Student: The target is the CRISPR-associated endonuclease Cas2 from Campylobacter hyointestinalis: MRVMVMFDIPVKTKDQIKRVTNFRSQLIKRGYFMMQFSVYMRVVRGMTSARAHIERLKGILPPEGNIRLLSQKGSLIT

The starting design is an 83-residue minibinder: SLELLAEENREDKRELRRMLRRTLRDLRRRLRNGNYGPGPGGEGADDAPPQAPMSPETQRAYIASGIDLLEELIAELEEELAA

How does it sit?

Tutor: Two helices cover the target's strands. The first rests Met19 and Leu20 on target Met6, the second rests Leu69 and Leu70 on target Met4, and the connecting loop reaches target Ile28, Phe33 and Met34. All structures and shifts in binding here are predictions, not measurements.

Student: What does the first trial, p.Leu2Phe + p.Asp26Ser + p.Gly42Glu + p.Gln51Asn, do?

Tutor: Loop residues Leu2 and Gly42 start without steady partners, Asp26 hydrogen-bonds to target Gln36, and Gln51 touches target Ile28. The variant ranks higher and becomes the template, the design further changes build on. Ser26 keeps the bond, Phe2 and Glu42 stay free, and Asn51 meets target Phe33 and Met34, bonding to the latter's backbone. That may anchor the loop, though no change is isolated.

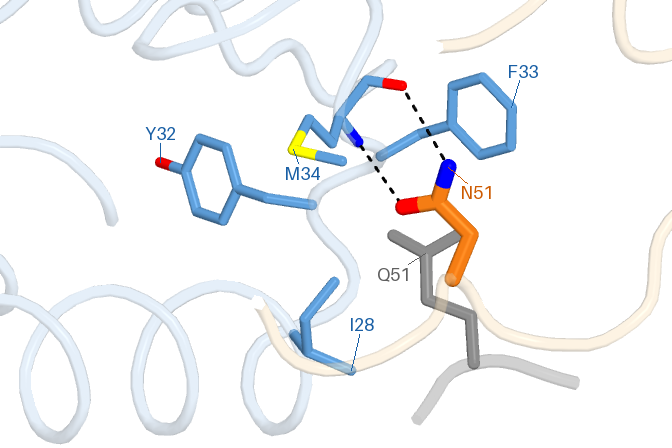
The p.Gln51Asn change, old side chain gray and new orange, with target Ile28, Phe33 and Met34 in blue. Each close-up shows one of several predicted models, with close polar atoms joined by dashes; a bond that most other predictions lack is treated as absent in the text.

Student: And p.Glu15Asp + p.Leu70Tyr?

Tutor: First-helix Glu15 has no steady partner, while binder Leu70 touches target Met4. Predicted affinity decreases sharply. No reliable pose emerges, so crowding by tyrosine is only a guess.

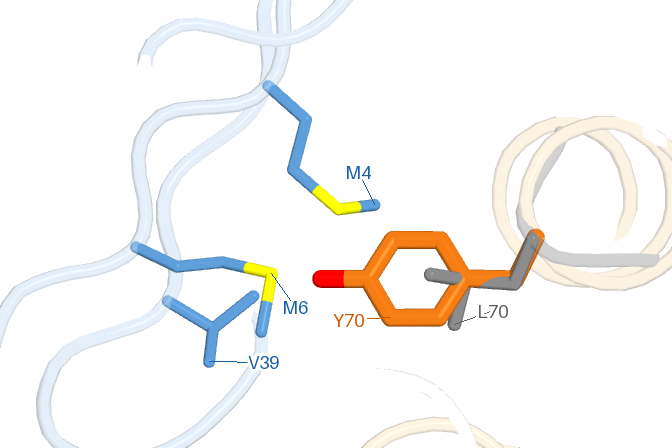
The p.Leu70Tyr change overlaid on the template pose, near target Met4, Met6 and Val39.

Student: What about p.Leu4Ile + p.Leu5Tyr + p.Ile63Lys + p.Leu73Pro?

Tutor: The N-terminal leucines are free; second-helix Ile63 and Leu73 touch target Met35 and Leu70, respectively. This ranks far lower, with no trustworthy pose. Proline may break the helix, and lysine would bring charge to a greasy patch.

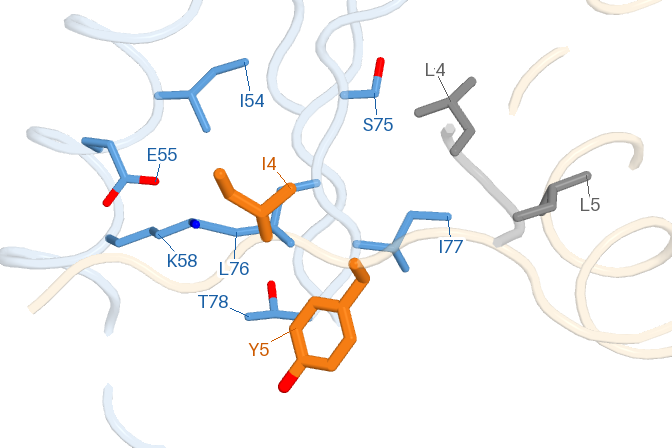
The p.Leu4Ile + p.Leu5Tyr changes overlaid on the template pose, near target Ile54, Leu76 and Ile77.

Student: Next, p.Glu43Asp + p.Asn51Gln + p.Leu69Pro + p.Glu72Asp?

Tutor: Loop Glu43 grazes target Phe37, and Asn51 holds target Met34. Leu69 lies against target Arg2, Met4, Ser71 and Gln72, the last also bonded by Glu72. Computed binding goes down steeply and the pose is uncertain. A helical proline is again a suspect.

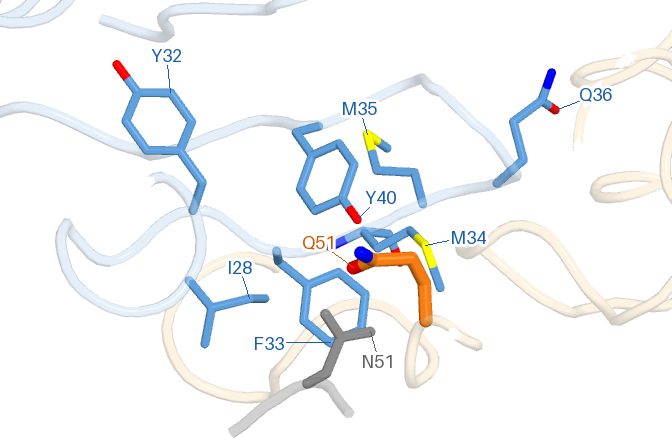
The p.Asn51Gln change overlaid on the template pose, near target Phe33 and Met34.

Student: How does p.Leu16Thr + p.Leu27Val fare in the first helix?

Tutor: Leu16 touches target Arg68, and Leu27 target Met35 and Gln36. It is a poorer predicted binder. Val27 keeps those partners, while Thr16 switches to target Leu76. Both new residues are beta-branched, which may strain the helix.

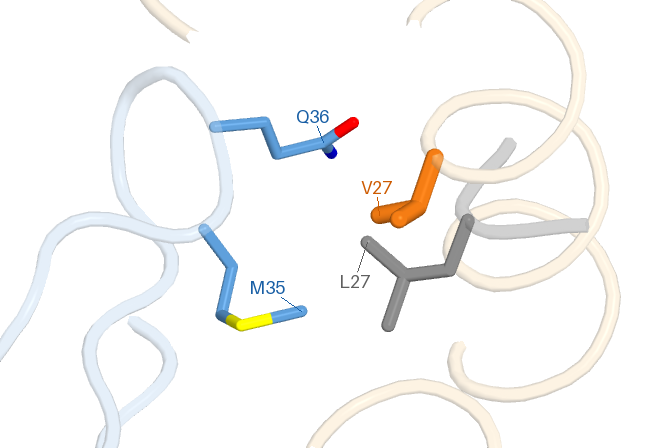
The p.Leu27Val change beside target Met35 and Gln36.

Student: And p.Ala48Lys + p.Tyr62His + p.Ile63Met + p.Gly66Ile?

Tutor: Loop Ala48 touches target Met34. In the second helix, Tyr62 meets target Phe33, Met41 and Val43, Ile63 meets target Met35, and Gly66 skims target Met4, Met35 and Met41. The set is computed to be very unfavorable, without a dependable pose. Isoleucine may not fit where glycine sits.

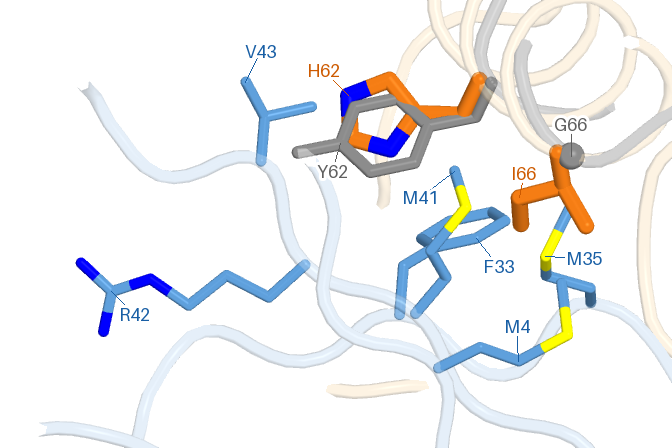
The p.Tyr62His + p.Gly66Ile changes overlaid on the template pose, near target Phe33, Met35 and Met41.

Student: What of p.Asp46Gln + p.Leu69Phe?

Tutor: Loop Asp46 is free, and Leu69 sits among target Arg2, Met4, Ser71 and Gln72. Predicted affinity increases, making this the template. Phe69 keeps those partners and adds target Leu70. Since Gln46 stays free, fuller packing by the ring is the likelier cause.

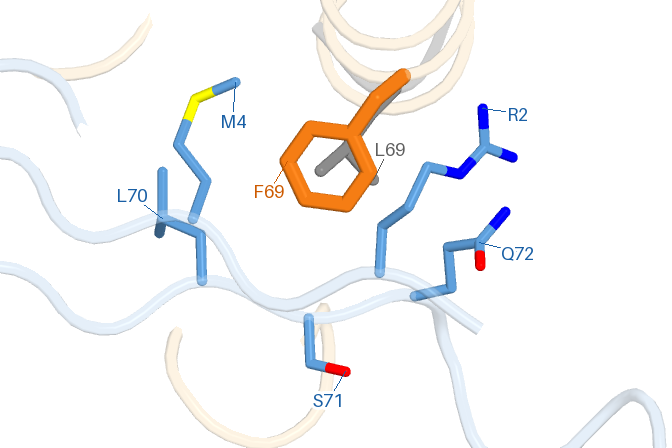
The p.Leu69Phe change among target Arg2, Met4, Leu70, Ser71 and Gln72.

Student: Then p.Asp68Glu + p.Leu70Thr, on either side of it?

Tutor: Asp68 brushes target Arg2, and binder Leu70 rests on target Met4. The pair ranks much lower. Glu68 forms a salt bridge with target Arg2, but Thr70 hardly reaches target Met4 and the binder shifts. Lost hydrophobic packing probably outweighs the bridge.

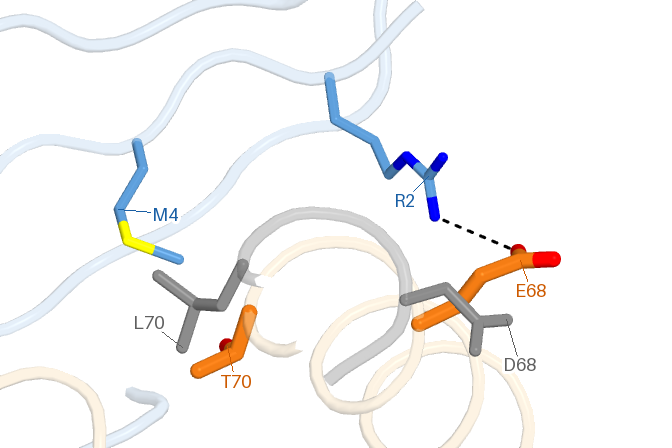
The p.Asp68Glu + p.Leu70Thr changes beside target Arg2 and Met4.

Student: How about p.Glu15Asp + p.Gln59Ile + p.Gly66Asn + p.Asp68Ser?

Tutor: Second-helix Gln59 touches target Phe33; Glu15, Gly66 and Asp68 graze the target's Arg68, methionines and Arg2, respectively. Computed binding goes far down. Ile59 keeps its partner, Asp15 and Ser68 are free, and Asn66 bonds to target Arg2 and touches target Met35. The pose moves, perhaps because position 66 lacks room.

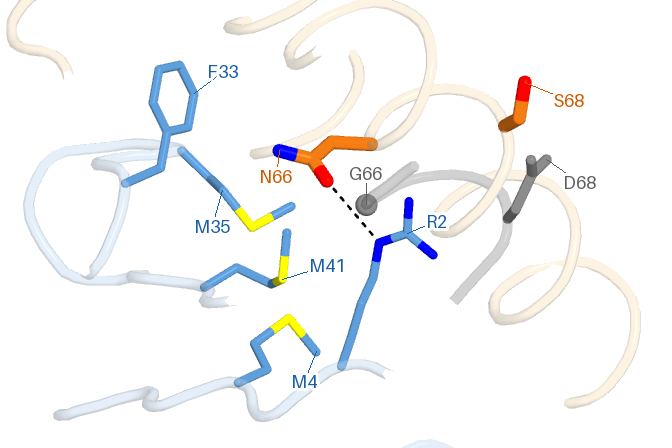
The p.Gly66Asn + p.Asp68Ser changes near target Arg2, Met4 and Met35.

Student: And p.Met19Arg + p.Asn51Thr + p.Tyr62Val + p.Phe69Leu?

Tutor: Met19 touches target Met6 and Arg68, Asn51 and Tyr62 share target Phe33, and Phe69 reaches target Leu70. This is a much poorer predicted binder. Arg19 bonds to target Phe7 and Ser38, but Thr51 loses the bond to target Met34 and Leu69 misses target Leu70. Several losses may add up.

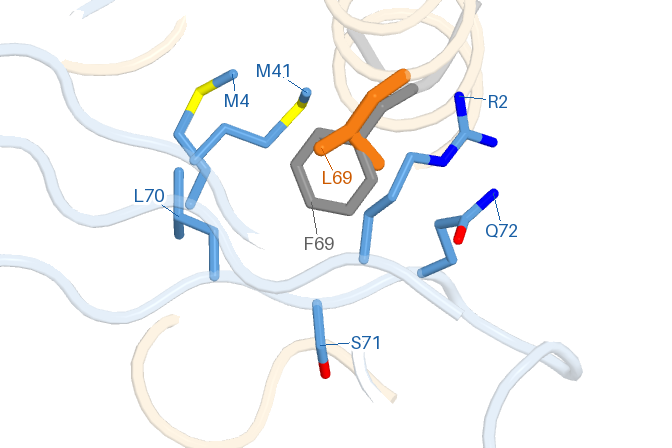
The p.Phe69Leu change near target Arg2, Met4, Met41 and Leu70.

Student: What happens with p.Ser26His + p.Ser65Ala?

Tutor: These helical serines hydrogen-bond to target Gln36 and Arg2, respectively. Predicted affinity decreases greatly. Both replacements still touch those partners, and Ala65 keeps a backbone bond, but the side-chain bonds vanish, suggesting that at least one matters.

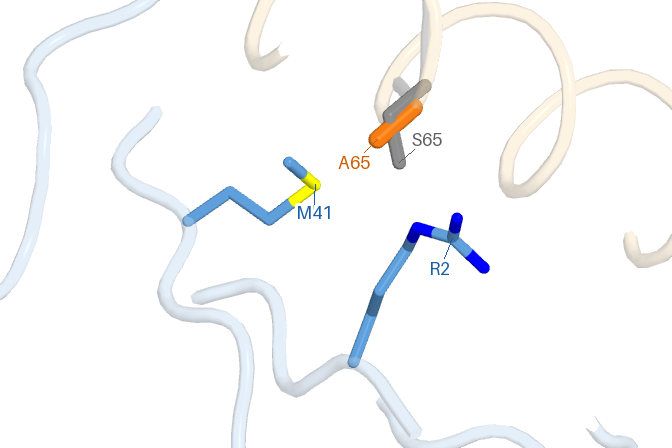
The p.Ser65Ala change beside target Arg2 and Met41.

Student: Next, p.Glu3Asp + p.Thr23Ser + p.Gln59Met + p.Leu73Arg?

Tutor: N-terminal Glu3 is free. In the helices, Thr23 touches target Met6 and Val39, Gln59 target Phe33, and Leu73 target Leu70. The variant ranks lower. Asp3 pairs with target Arg68 and Met59 keeps its partner, while Ser23 and Arg73 turn to target Gln36 and Gln72. Polar contacts seem poor substitutes for that nonpolar packing.

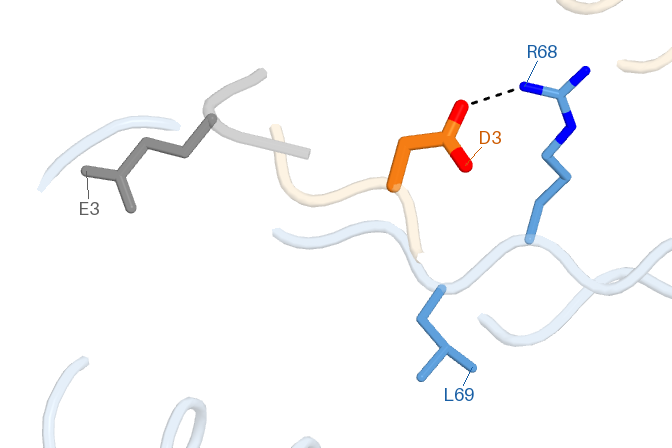
The p.Glu3Asp change near target Arg68 and Leu69, with the template overlaid on the new pose.

Student: And p.Ser1Tyr + p.Tyr62Phe?

Tutor: Ser1 touches target Ser71, and Tyr62 target Phe33. Computed binding goes down. Tyr1 meets target Lys73 and Phe62 adds target Met35 and Met41, while the loop loses contacts with target Phe37. The contacts give no clear explanation.

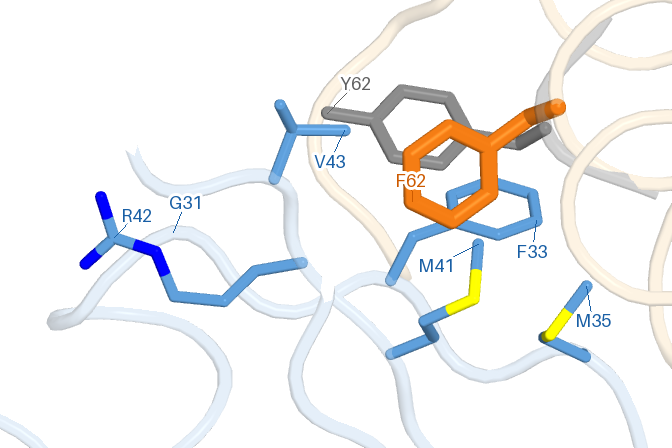
The p.Tyr62Phe change near target Phe33, Met35 and Met41.

Student: What about p.Pro38Lys + p.Ile63Tyr?

Tutor: Loop Pro38 lies along target Met34 through Phe37, and Ile63 touches target Phe33 and Met35. The ranking is essentially unchanged, so the template stays. Lys38 lets go, while Tyr63 bonds to the target Met35 backbone in place of binder Arg30. Gains and losses may cancel.

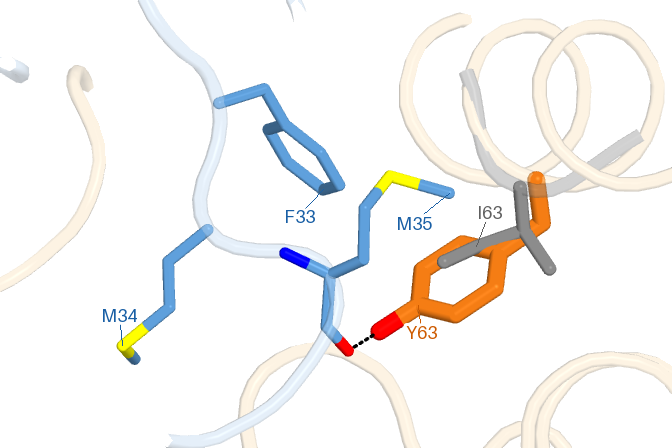
The p.Ile63Tyr change beside target Phe33, Met34 and Met35.

Student: How does p.Met19Arg + p.Tyr62Val do as a pair?

Tutor: Met19 covers target Met6 and Arg68, and Tyr62 target Phe33. It is computed to be unfavorable. Arg19 keeps target Met6 and bonds to the target backbone at Phe7 and Ser38; Val62 trades target Phe33 for Met35. The drop is milder than when positions 51 and 69 also change, suggesting that one or both contribute.

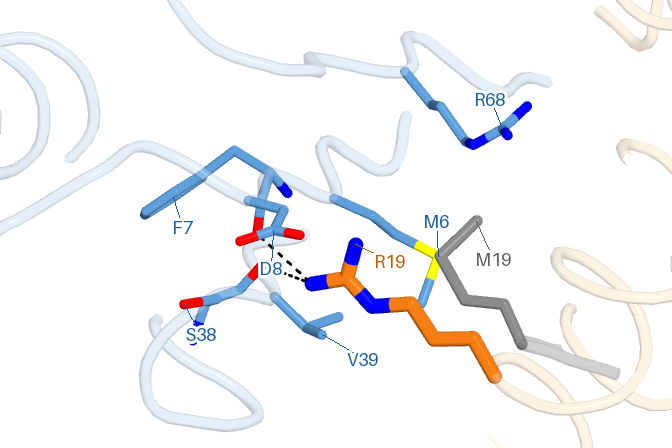
The p.Met19Arg change near target Met6, Phe7, Ser38 and Arg68.

Student: And p.Glu42Tyr + p.Gly66Ala + p.Phe69Leu + p.Glu72Pro?

Tutor: Glu42 now touches target Phe37, Gly66 skims the target's methionines, and Phe69 and Glu72 share target Gln72. This ranks far lower. Ala66 meets target Met41, Leu69 loses target Leu70, and Tyr42 and Pro72 are disengaged. The pose shifts, possibly because proline distorts the helix.

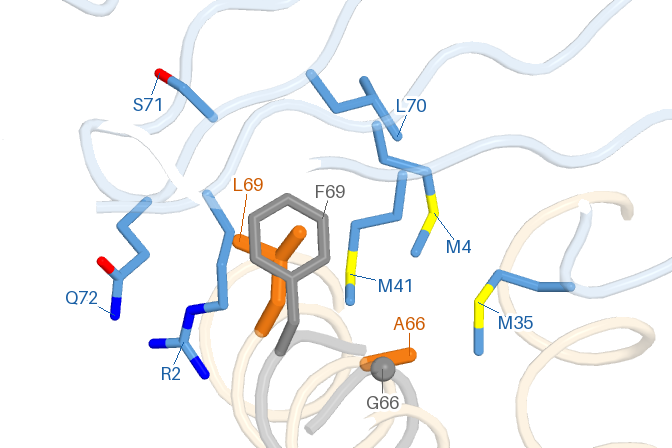
The p.Gly66Ala + p.Phe69Leu changes near target Met4, Met41 and Leu70.

Student: What does p.Glu3Arg + p.Glu76Gln do?

Tutor: Glu3 is free, and second-helix Glu76 grazes target Lys73. Computed binding goes up, and this becomes the template. Arg3 makes a backbone-to-backbone hydrogen bond with target Ser75, Phe2 and Leu5 reach target Ile54 and Gly74, and Gln76 brushes target Gln72. A better-seated tail may explain it, though neither change is isolated.

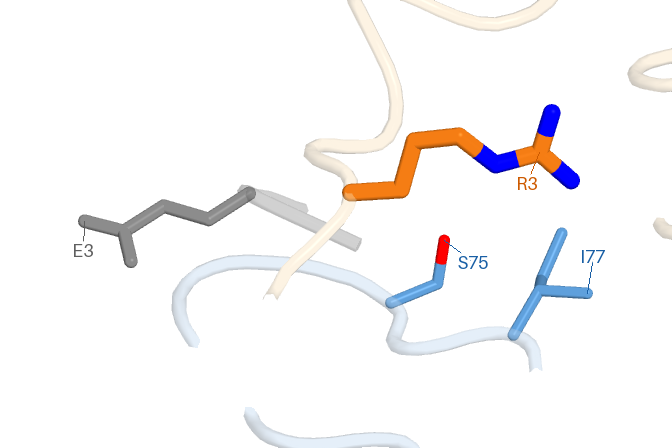
The p.Glu3Arg change near target Ser75 and Ile77, with the earlier binder overlaid on the new pose.

Student: Then p.Leu5Met + p.Met19Arg?

Tutor: Leu5 touches target Gly74, and Met19 target Met6 and Arg68. Predicted affinity decreases steeply. Met5 moves to target Leu76 and Ile77, and Phe2 leaves target Ile54. Arg19 again bonds to target Phe7 but loses target Arg68. Either the arginine or the rearranged tail could be responsible.

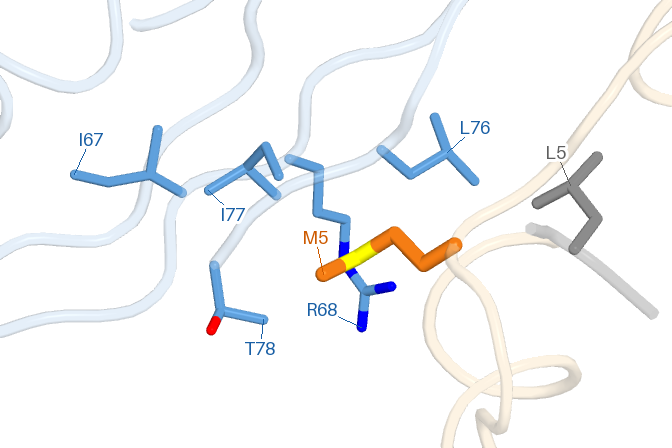
The p.Leu5Met change near target Leu76 and Ile77, with the template overlaid on the new pose.

Student: And p.Ser1Asn + p.Leu16Val?

Tutor: Ser1 grazes target Lys58, and Leu16 rests on target Arg68. The variant ranks lower. Asn1 is free and Val16 keeps its partner, so the contacts explain little. Like threonine, valine may suit this helix poorly.

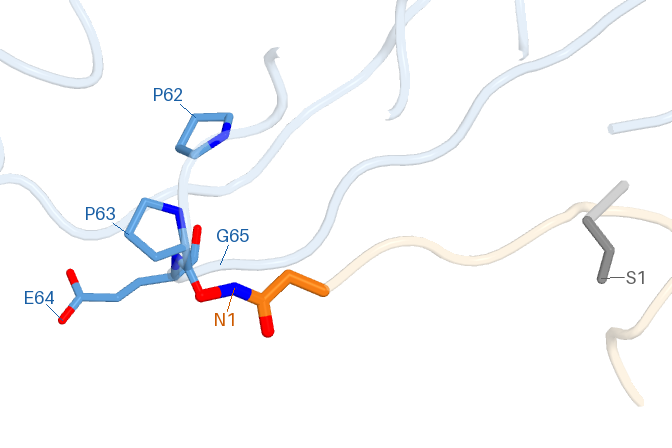
The p.Ser1Asn change near target Pro62 through Gly65, with the template overlaid on the new pose.

Student: Which design is best overall, and what does this target want?

Tutor: The best carries p.Leu2Phe + p.Glu3Arg + p.Asp26Ser + p.Gly42Glu + p.Asp46Gln + p.Gln51Asn + p.Leu69Phe + p.Glu76Gln. It ranks far higher than the start, with a confidently predicted interface: SFRLLAEENREDKRELRRMLRRTLRSLRRRLRNGNYGPGPGEEGAQDAPPNAPMSPETQRAYIASGIDFLEELIAQLEEELAA

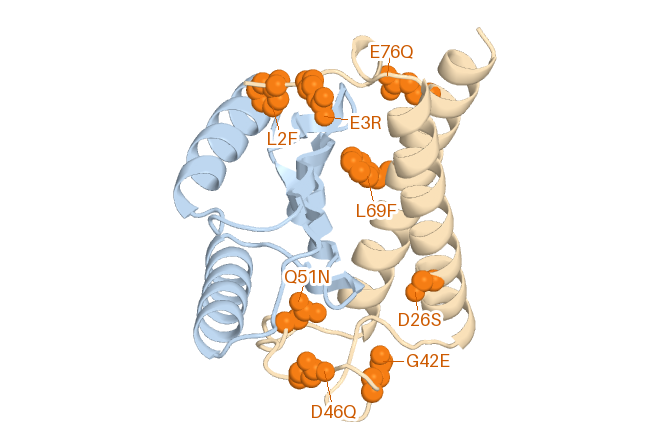
The final complex, target pale blue and binder pale orange, with side chains that differ from the start as orange spheres.

Tutor: The predictions favor nonpolar cover for the target's methionine-rich strands: Met19, Leu20 and Thr23's methyl group on target Met6, Leu27 and Ile63 on target Met35, Phe69 and Leu70 on target Met4, Leu73 on target Leu70, and Tyr62's ring on target Phe33. Around that core, they favor small hydrogen-bonding side chains, with Ser26, Asn51 and Ser65 reaching target Gln36, Met34 and Arg2, and a tail lying along target Ser75.

Because the changes come in groups, individual preferences remain inferences. Still, the predictions favor keeping Gly66 and avoiding proline in the second helix, beta-branching at binder position 16, and polar or charged replacements at binder positions 19, 70 and 73, even when the variant gains a hydrogen bond or salt bridge.